A phenylalanine on a strand, near a loop of threonines and glycine, marks this site on the ChrR-like cupin domain-containing protein from Roseovarius. The binder is a nanobody. All structures and outcomes here come from computer prediction, and none is measured.

Target sequence: MSDPFQPTRGVTTLDRPASGTAYLNQSSVDWQETGTTGFETKPLYQSASGEMTMLMKIAPGAVSEAHAHDTVEEIYVLEGSFFDDENSYEAGDLIIRAPGAVHTAGSKSGALVLLKFSPA

Starting nanobody: EVQLVESGGGLVQPGRSLTLSCAASGFTFEDSTLGWYRQAPGKQRELVAAIYRGSTYYADSVKGRFTISRDNAKNSIYLQMNSLRPEDTALYYCARIREYGGLYVALLWGQGTQVTVSS

Numbering runs sequentially along each chain, without an antibody scheme. The nanobody meets the target with its third binding loop, CDR3, including residues from Tyr100 to Leu108, as well as Tyr57 in CDR2 and several framework residues. Every swap is in the nanobody. Each variant is built on the running best, initially the starting design, and ranked against it by predicted binding.

What does threonine in place of Leu103 do? The variant ranks far lower. In CDR3, the leucine rests against the target's Thr34, Thr36 and Phe39, and with threonine no reliable binding pose emerges. A shorter, more polar side chain probably covers that patch poorly.

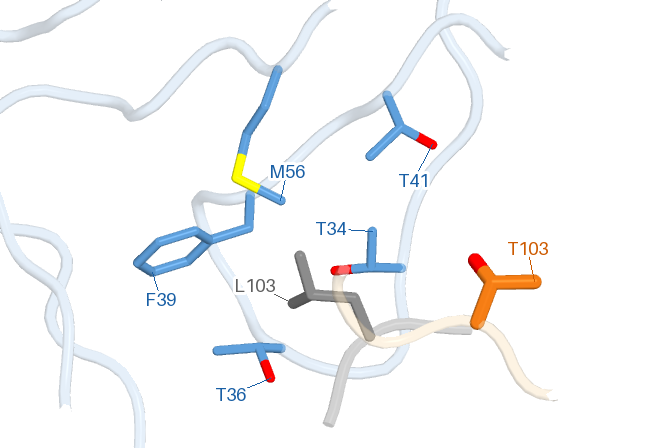
Threonine (orange) in place of Leu103 (gray), with target residues including Thr34, Thr36 and Phe39 in blue. Here and below, any dashes link polar atoms that lie close in one sampled model; the discussion ignores those that don't recur across predictions.

How does the nanobody fare with lysine in place of Tyr100 and phenylalanine in place of Leu103? It ranks far lower, and its placement on the target becomes uncertain. Tyr100, also in CDR3, lies on the target's Met52, Met54 and Phe117, a greasy surface that seems ill suited to a charge. The phenylalanine may also fit badly where leucine sat, and the effects cannot be separated.

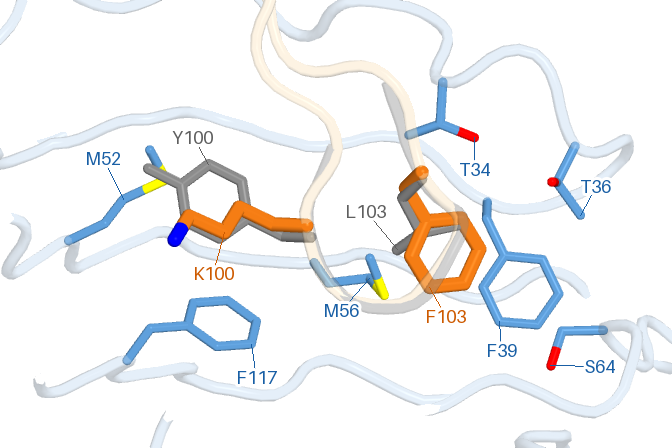
Lysine in place of Tyr100 and phenylalanine in place of Leu103, with the target's Phe39, Met52 and Phe117.

What about glutamate in place of Leu103? This ranks far below the running best. Leucine's packing around the target's Phe39 gives way to a complex too uncertain to interpret. Burying a carboxylate means stripping away its water, a cost this patch probably cannot repay.

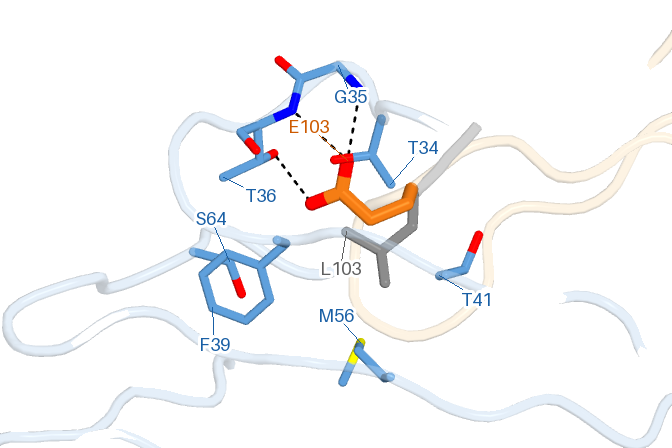
Glutamate in place of Leu103, near the target's Thr34, Thr36, Phe39 and Met56.

And glycine in place of Leu103? Again the ranking is far lower, with no dependable pose. Glycine has no side chain to lay against the target's threonines and Phe39, and it may also loosen CDR3.

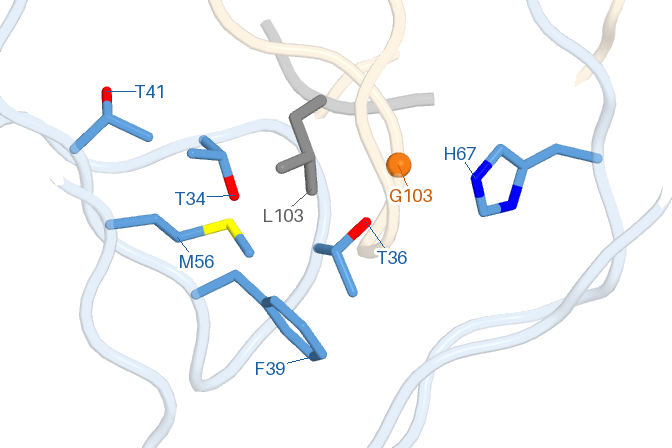
Glycine in place of Leu103, beside the target's Thr34, Thr36 and Phe39.

What happens with tryptophan in place of Leu107? The variant ranks about the same and is not kept. This CDR3 leucine touches the target's Pro43, Gln46 and Met52, and tryptophan keeps the last two as the nanobody shifts. The nanobody's Arg45, Arg98 and Trp109 gain hydrogen bonds to the target's Glu33, Gln46 and Thr12, respectively, while its Tyr100 leaves the target's Met54. Gains and losses may cancel.

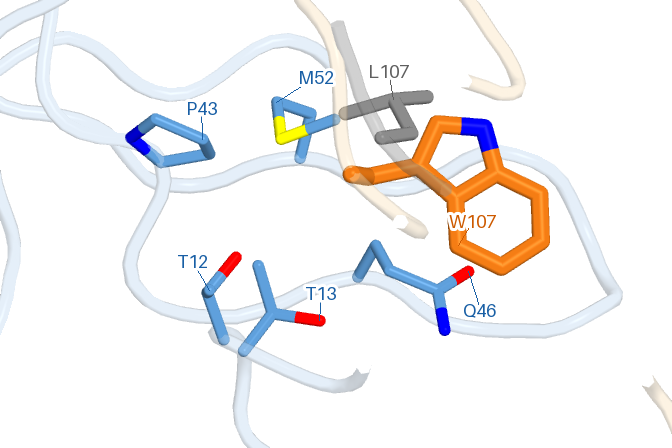
Tryptophan in place of Leu107, with the target's Pro43, Gln46 and Met52.

Where does a variant with lysine in place of Gly101 and methionine in place of Leu103 rank? Far lower, and no trustworthy pose is found. Gly101 in CDR3 only grazes the target's His67 and His69, and a long, charged side chain may not fit there. Methionine preserves leucine's nonpolar character, though the pair does not reveal which swap is responsible.

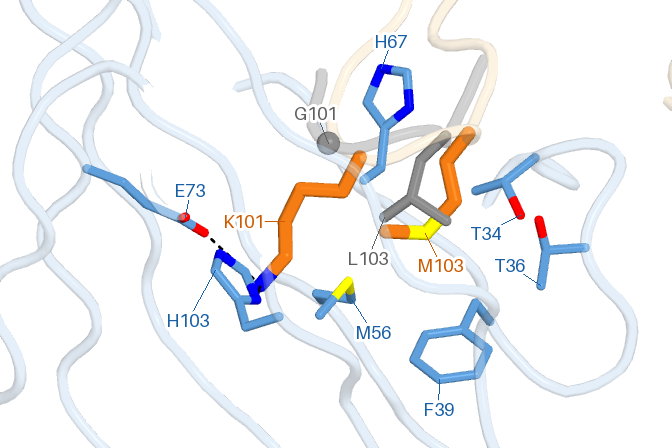
Lysine in place of Gly101 and methionine in place of Leu103, with the target's Phe39, Met56 and His67.

What does tyrosine in place of Leu103 do? It ranks higher and becomes the running best. Tyrosine keeps the contacts with the target's Thr34, Thr36 and Phe39 and also reaches Met56, suggesting that the larger ring fills the space more fully. Elsewhere, the nanobody's Arg45 gains a backbone hydrogen bond with the target's Glu33, and its Tyr100 loses touch with the target's Met54.

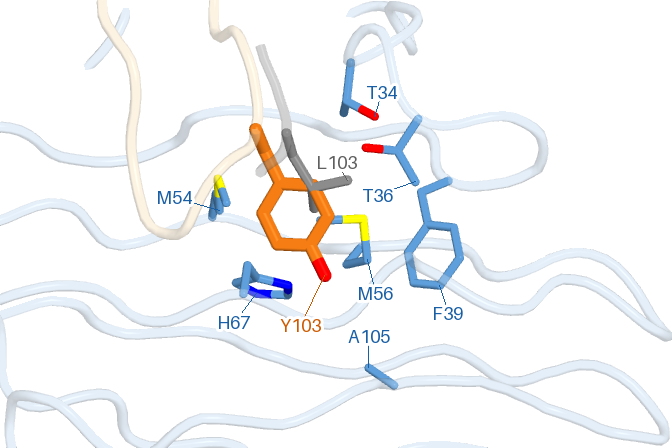
Tyrosine in place of Leu103, among the target's Thr34, Thr36, Phe39 and Met56.

How do methionine in place of Tyr103 and valine in place of Leu107 compare? Together they rank about level with the running best, which stays. Methionine touches the same target residues as tyrosine, so a ring may not be essential. The shorter valine keeps the target's Gln46 but gives up Pro43 and Met52. New packing by the nanobody's Tyr100 and Val105, on the target's Met54 and Thr41 respectively, may compensate.

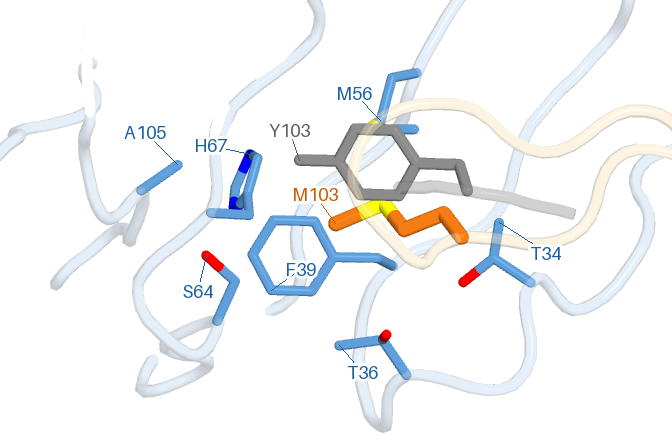
Methionine in place of Tyr103, with the target's Thr34, Thr36, Phe39 and Met56.

What comes of phenylalanine in place of Tyr57 together with isoleucine in place of Leu107? The pair ranks higher, and both swaps join Tyr103 in the running best. Phenylalanine settles against the target's Gly35, which the tyrosine only brushes in the preceding running best. Isoleucine retains the target's Gln46 and loses Pro43 and Met52. These contacts do not clearly explain the gain, and neither swap can claim it alone.

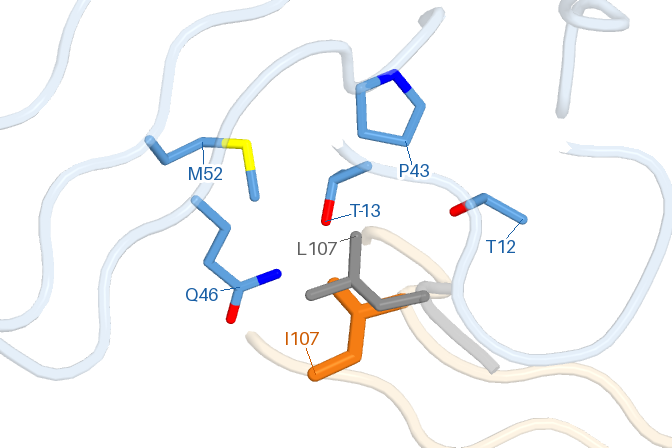
Isoleucine in place of Leu107, near the target's Pro43, Gln46 and Met52.

What if the nanobody carries glutamine in place of Phe57 and serine in place of Tyr104? It ranks far lower. Glutamine makes no lasting contact where phenylalanine met the target's Gly35. In CDR3, serine keeps the backbone hydrogen bond with the target's Thr34 but loses tyrosine's packing there. Removing both rings from this target loop is the likely cost, although framework contacts also rearrange.

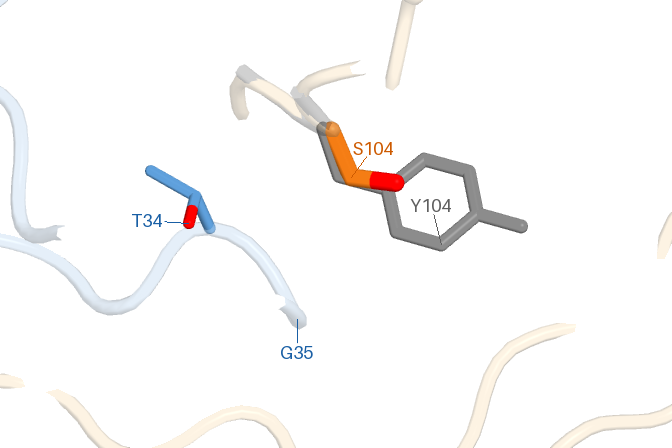
Serine in place of Tyr104, beside the target's Thr34 and Gly35.

How does tyrosine in place of Phe57 fare alone? The ranking is essentially unchanged, and Phe57 stays. Either ring lies against the target's Gly35, so the hydroxyl seems to matter little. Because this variant keeps Ile107, it suggests that isoleucine supplies most of the earlier pair's gain.

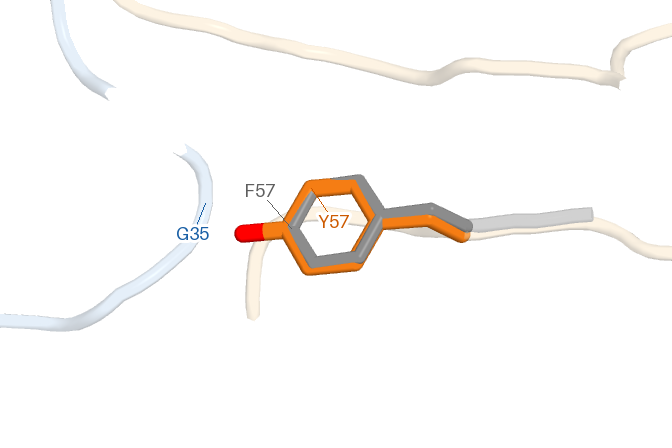
Tyrosine in place of Phe57, next to the target's Gly35.

What follows from aspartate in place of Tyr100 and tryptophan in place of Tyr104? The variant ranks far lower and cannot be placed with confidence. A short, charged aspartate is probably a poor substitute for a ring on the target's Met52 and Phe117. Whether tryptophan could preserve tyrosine's contacts with the target's Thr34 remains open.

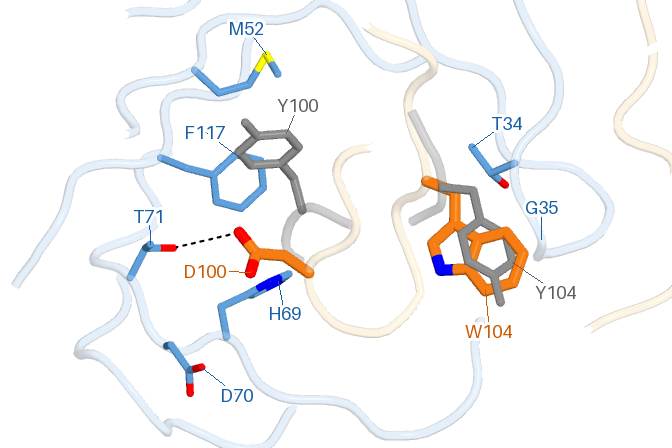
Aspartate in place of Tyr100 and tryptophan in place of Tyr104, with the target's Thr34, Met52 and Phe117.

And arginine in place of Tyr100 with tyrosine in place of Leu108? This pair also ranks far lower, without a reliable pose. Arginine brings a charge to the position facing the target's Met52 and Phe117, while tyrosine adds bulk where the CDR3 leucine meets the target's Gly10. Either could disrupt the fit.

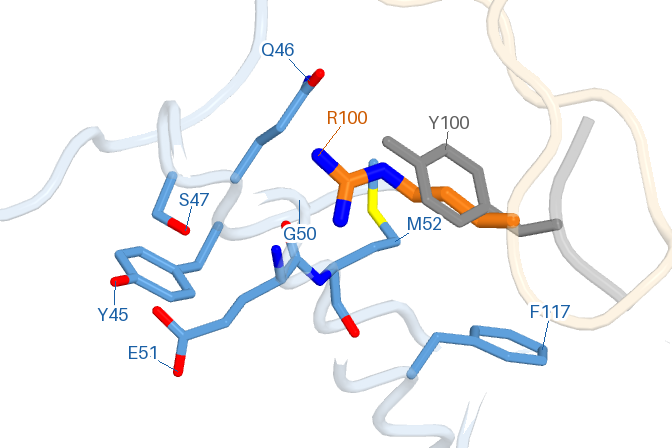
Arginine in place of Tyr100, laid onto the earlier design's pose, with the target's Met52 and Phe117.

How do histidine in place of Tyr103 and tyrosine in place of Ile107 perform? They rank far below the running best. Histidine keeps its predecessor's packing partners and adds a hydrogen bond to the target's Thr36, and position 107 still meets the target's Gln46. The losses appear in the framework: Gln44 gives up its hydrogen bond to the target's Glu33 and its packing on Glu40, and Arg45 its salt bridge to the target's Asp30.

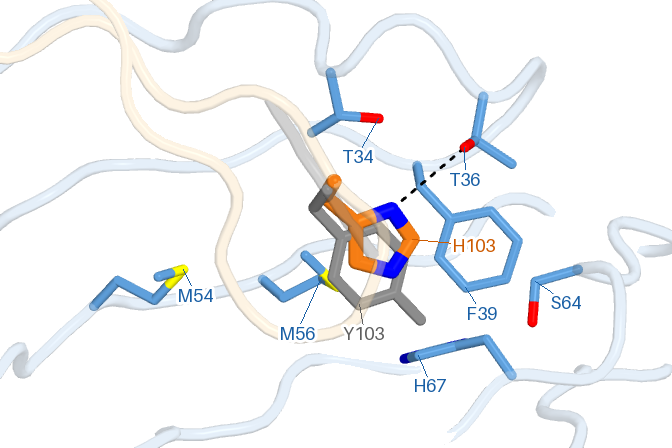
Histidine in place of Tyr103, with the target's Thr34, Thr36, Phe39 and Met56.

What is the effect of lysine in place of Gly101 and isoleucine in place of Val105? The variant ranks far lower, and its pose is uncertain. In the running best, the Gly101 backbone hydrogen bonds to the target's His67, and Val105 in CDR3 sits on the target's Pro43 and Met54. Both swaps add bulk, so crowding at either spot is plausible.

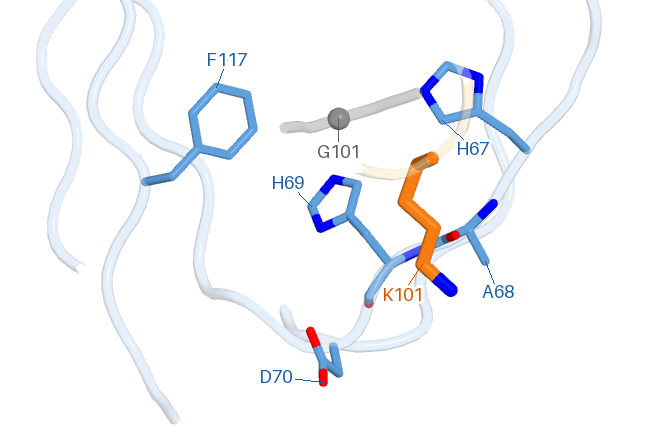
Lysine in place of Gly101, laid onto the earlier design's pose, near the target's His67 and His69.

What does histidine in place of Tyr103 do by itself? It ranks far lower, so this swap suffices for a large drop. Local packing again survives, with an added hydrogen bond to the target's Thr36. However, the nanobody's Gln44 loses its bond to the target's Glu33, and its Arg45 loses links to the target's Asp30 and Trp31. The smaller, more polar ring may seat CDR3 differently, with effects that reach the framework.

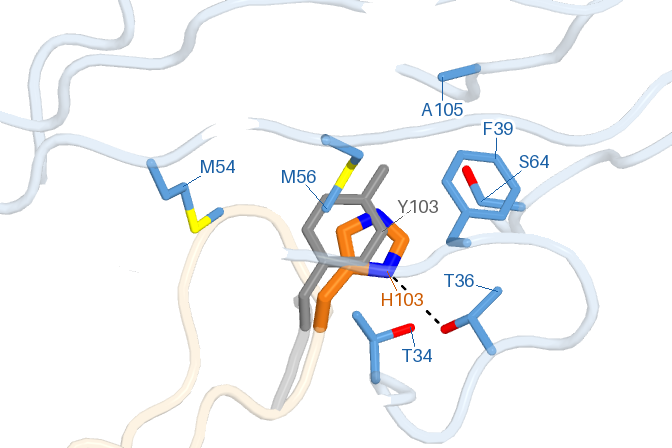
Histidine in place of Tyr103, amid the target's Thr36, Phe39, Met54 and Met56.

What about threonine in place of Gly101 and threonine in place of Leu108? The ranking is far lower, and the nanobody adopts a different pose. Position 101 trades its backbone bond to the target's His67 for packing on Thr41, while position 108 leaves the target's Gly10 and finds no steady partner. Either loss could contribute.

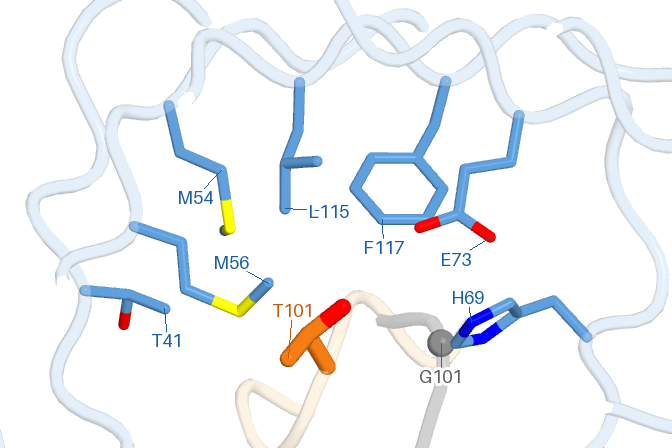
Threonine in place of Gly101, with the target's Thr41, Met54 and His69.

The overall best carries phenylalanine in place of Tyr57, tyrosine in place of Leu103 and isoleucine in place of Leu107. It ranks far higher than the start, and its interface is predicted with confidence.

Final nanobody: EVQLVESGGGLVQPGRSLTLSCAASGFTFEDSTLGWYRQAPGKQRELVAAIYRGSTFYADSVKGRFTISRDNAKNSIYLQMNSLRPEDTALYYCARIREYGGYYVAILWGQGTQVTVSS

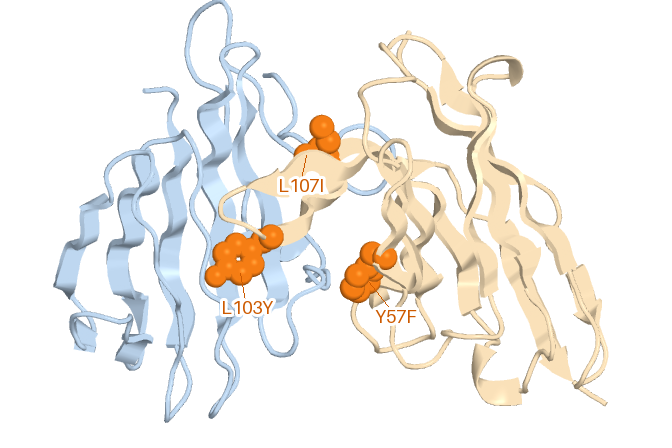
The whole final complex, with the target pale blue, the nanobody pale orange and side chains that differ from the start as orange spheres.

The predictions favor a binder whose CDR3 covers the target's nonpolar surfaces. Position 103 does best with a large, mostly hydrophobic side chain reaching the target's Phe39 and Met56: tyrosine, or perhaps methionine. Threonine, glutamate, glycine and histidine are ones to avoid there. Position 107, beside the target's Gln46, appears to prefer isoleucine while tolerating other nonpolar side chains, and position 57 accepts either phenylalanine or tyrosine against the target's Gly35.

On the weaker evidence of paired swaps, the predictions also favor keeping the nanobody's Tyr100 on the target's Met52 and Phe117, its Gly101 by His67, its Tyr104 on Thr34, its Val105 on Pro43 and Met54, and its Leu108 on Gly10. Charge at 100 and added bulk at 101 appear only in variants that rank far lower. The framework shares the interface, with Gln44, Arg45 and Leu47 bonding along the target's Asp30 to Glu33 and Trp109 pairing with the backbone of the target's Gly10, so the favored binder fills the CDR3 site while leaving those bonds intact.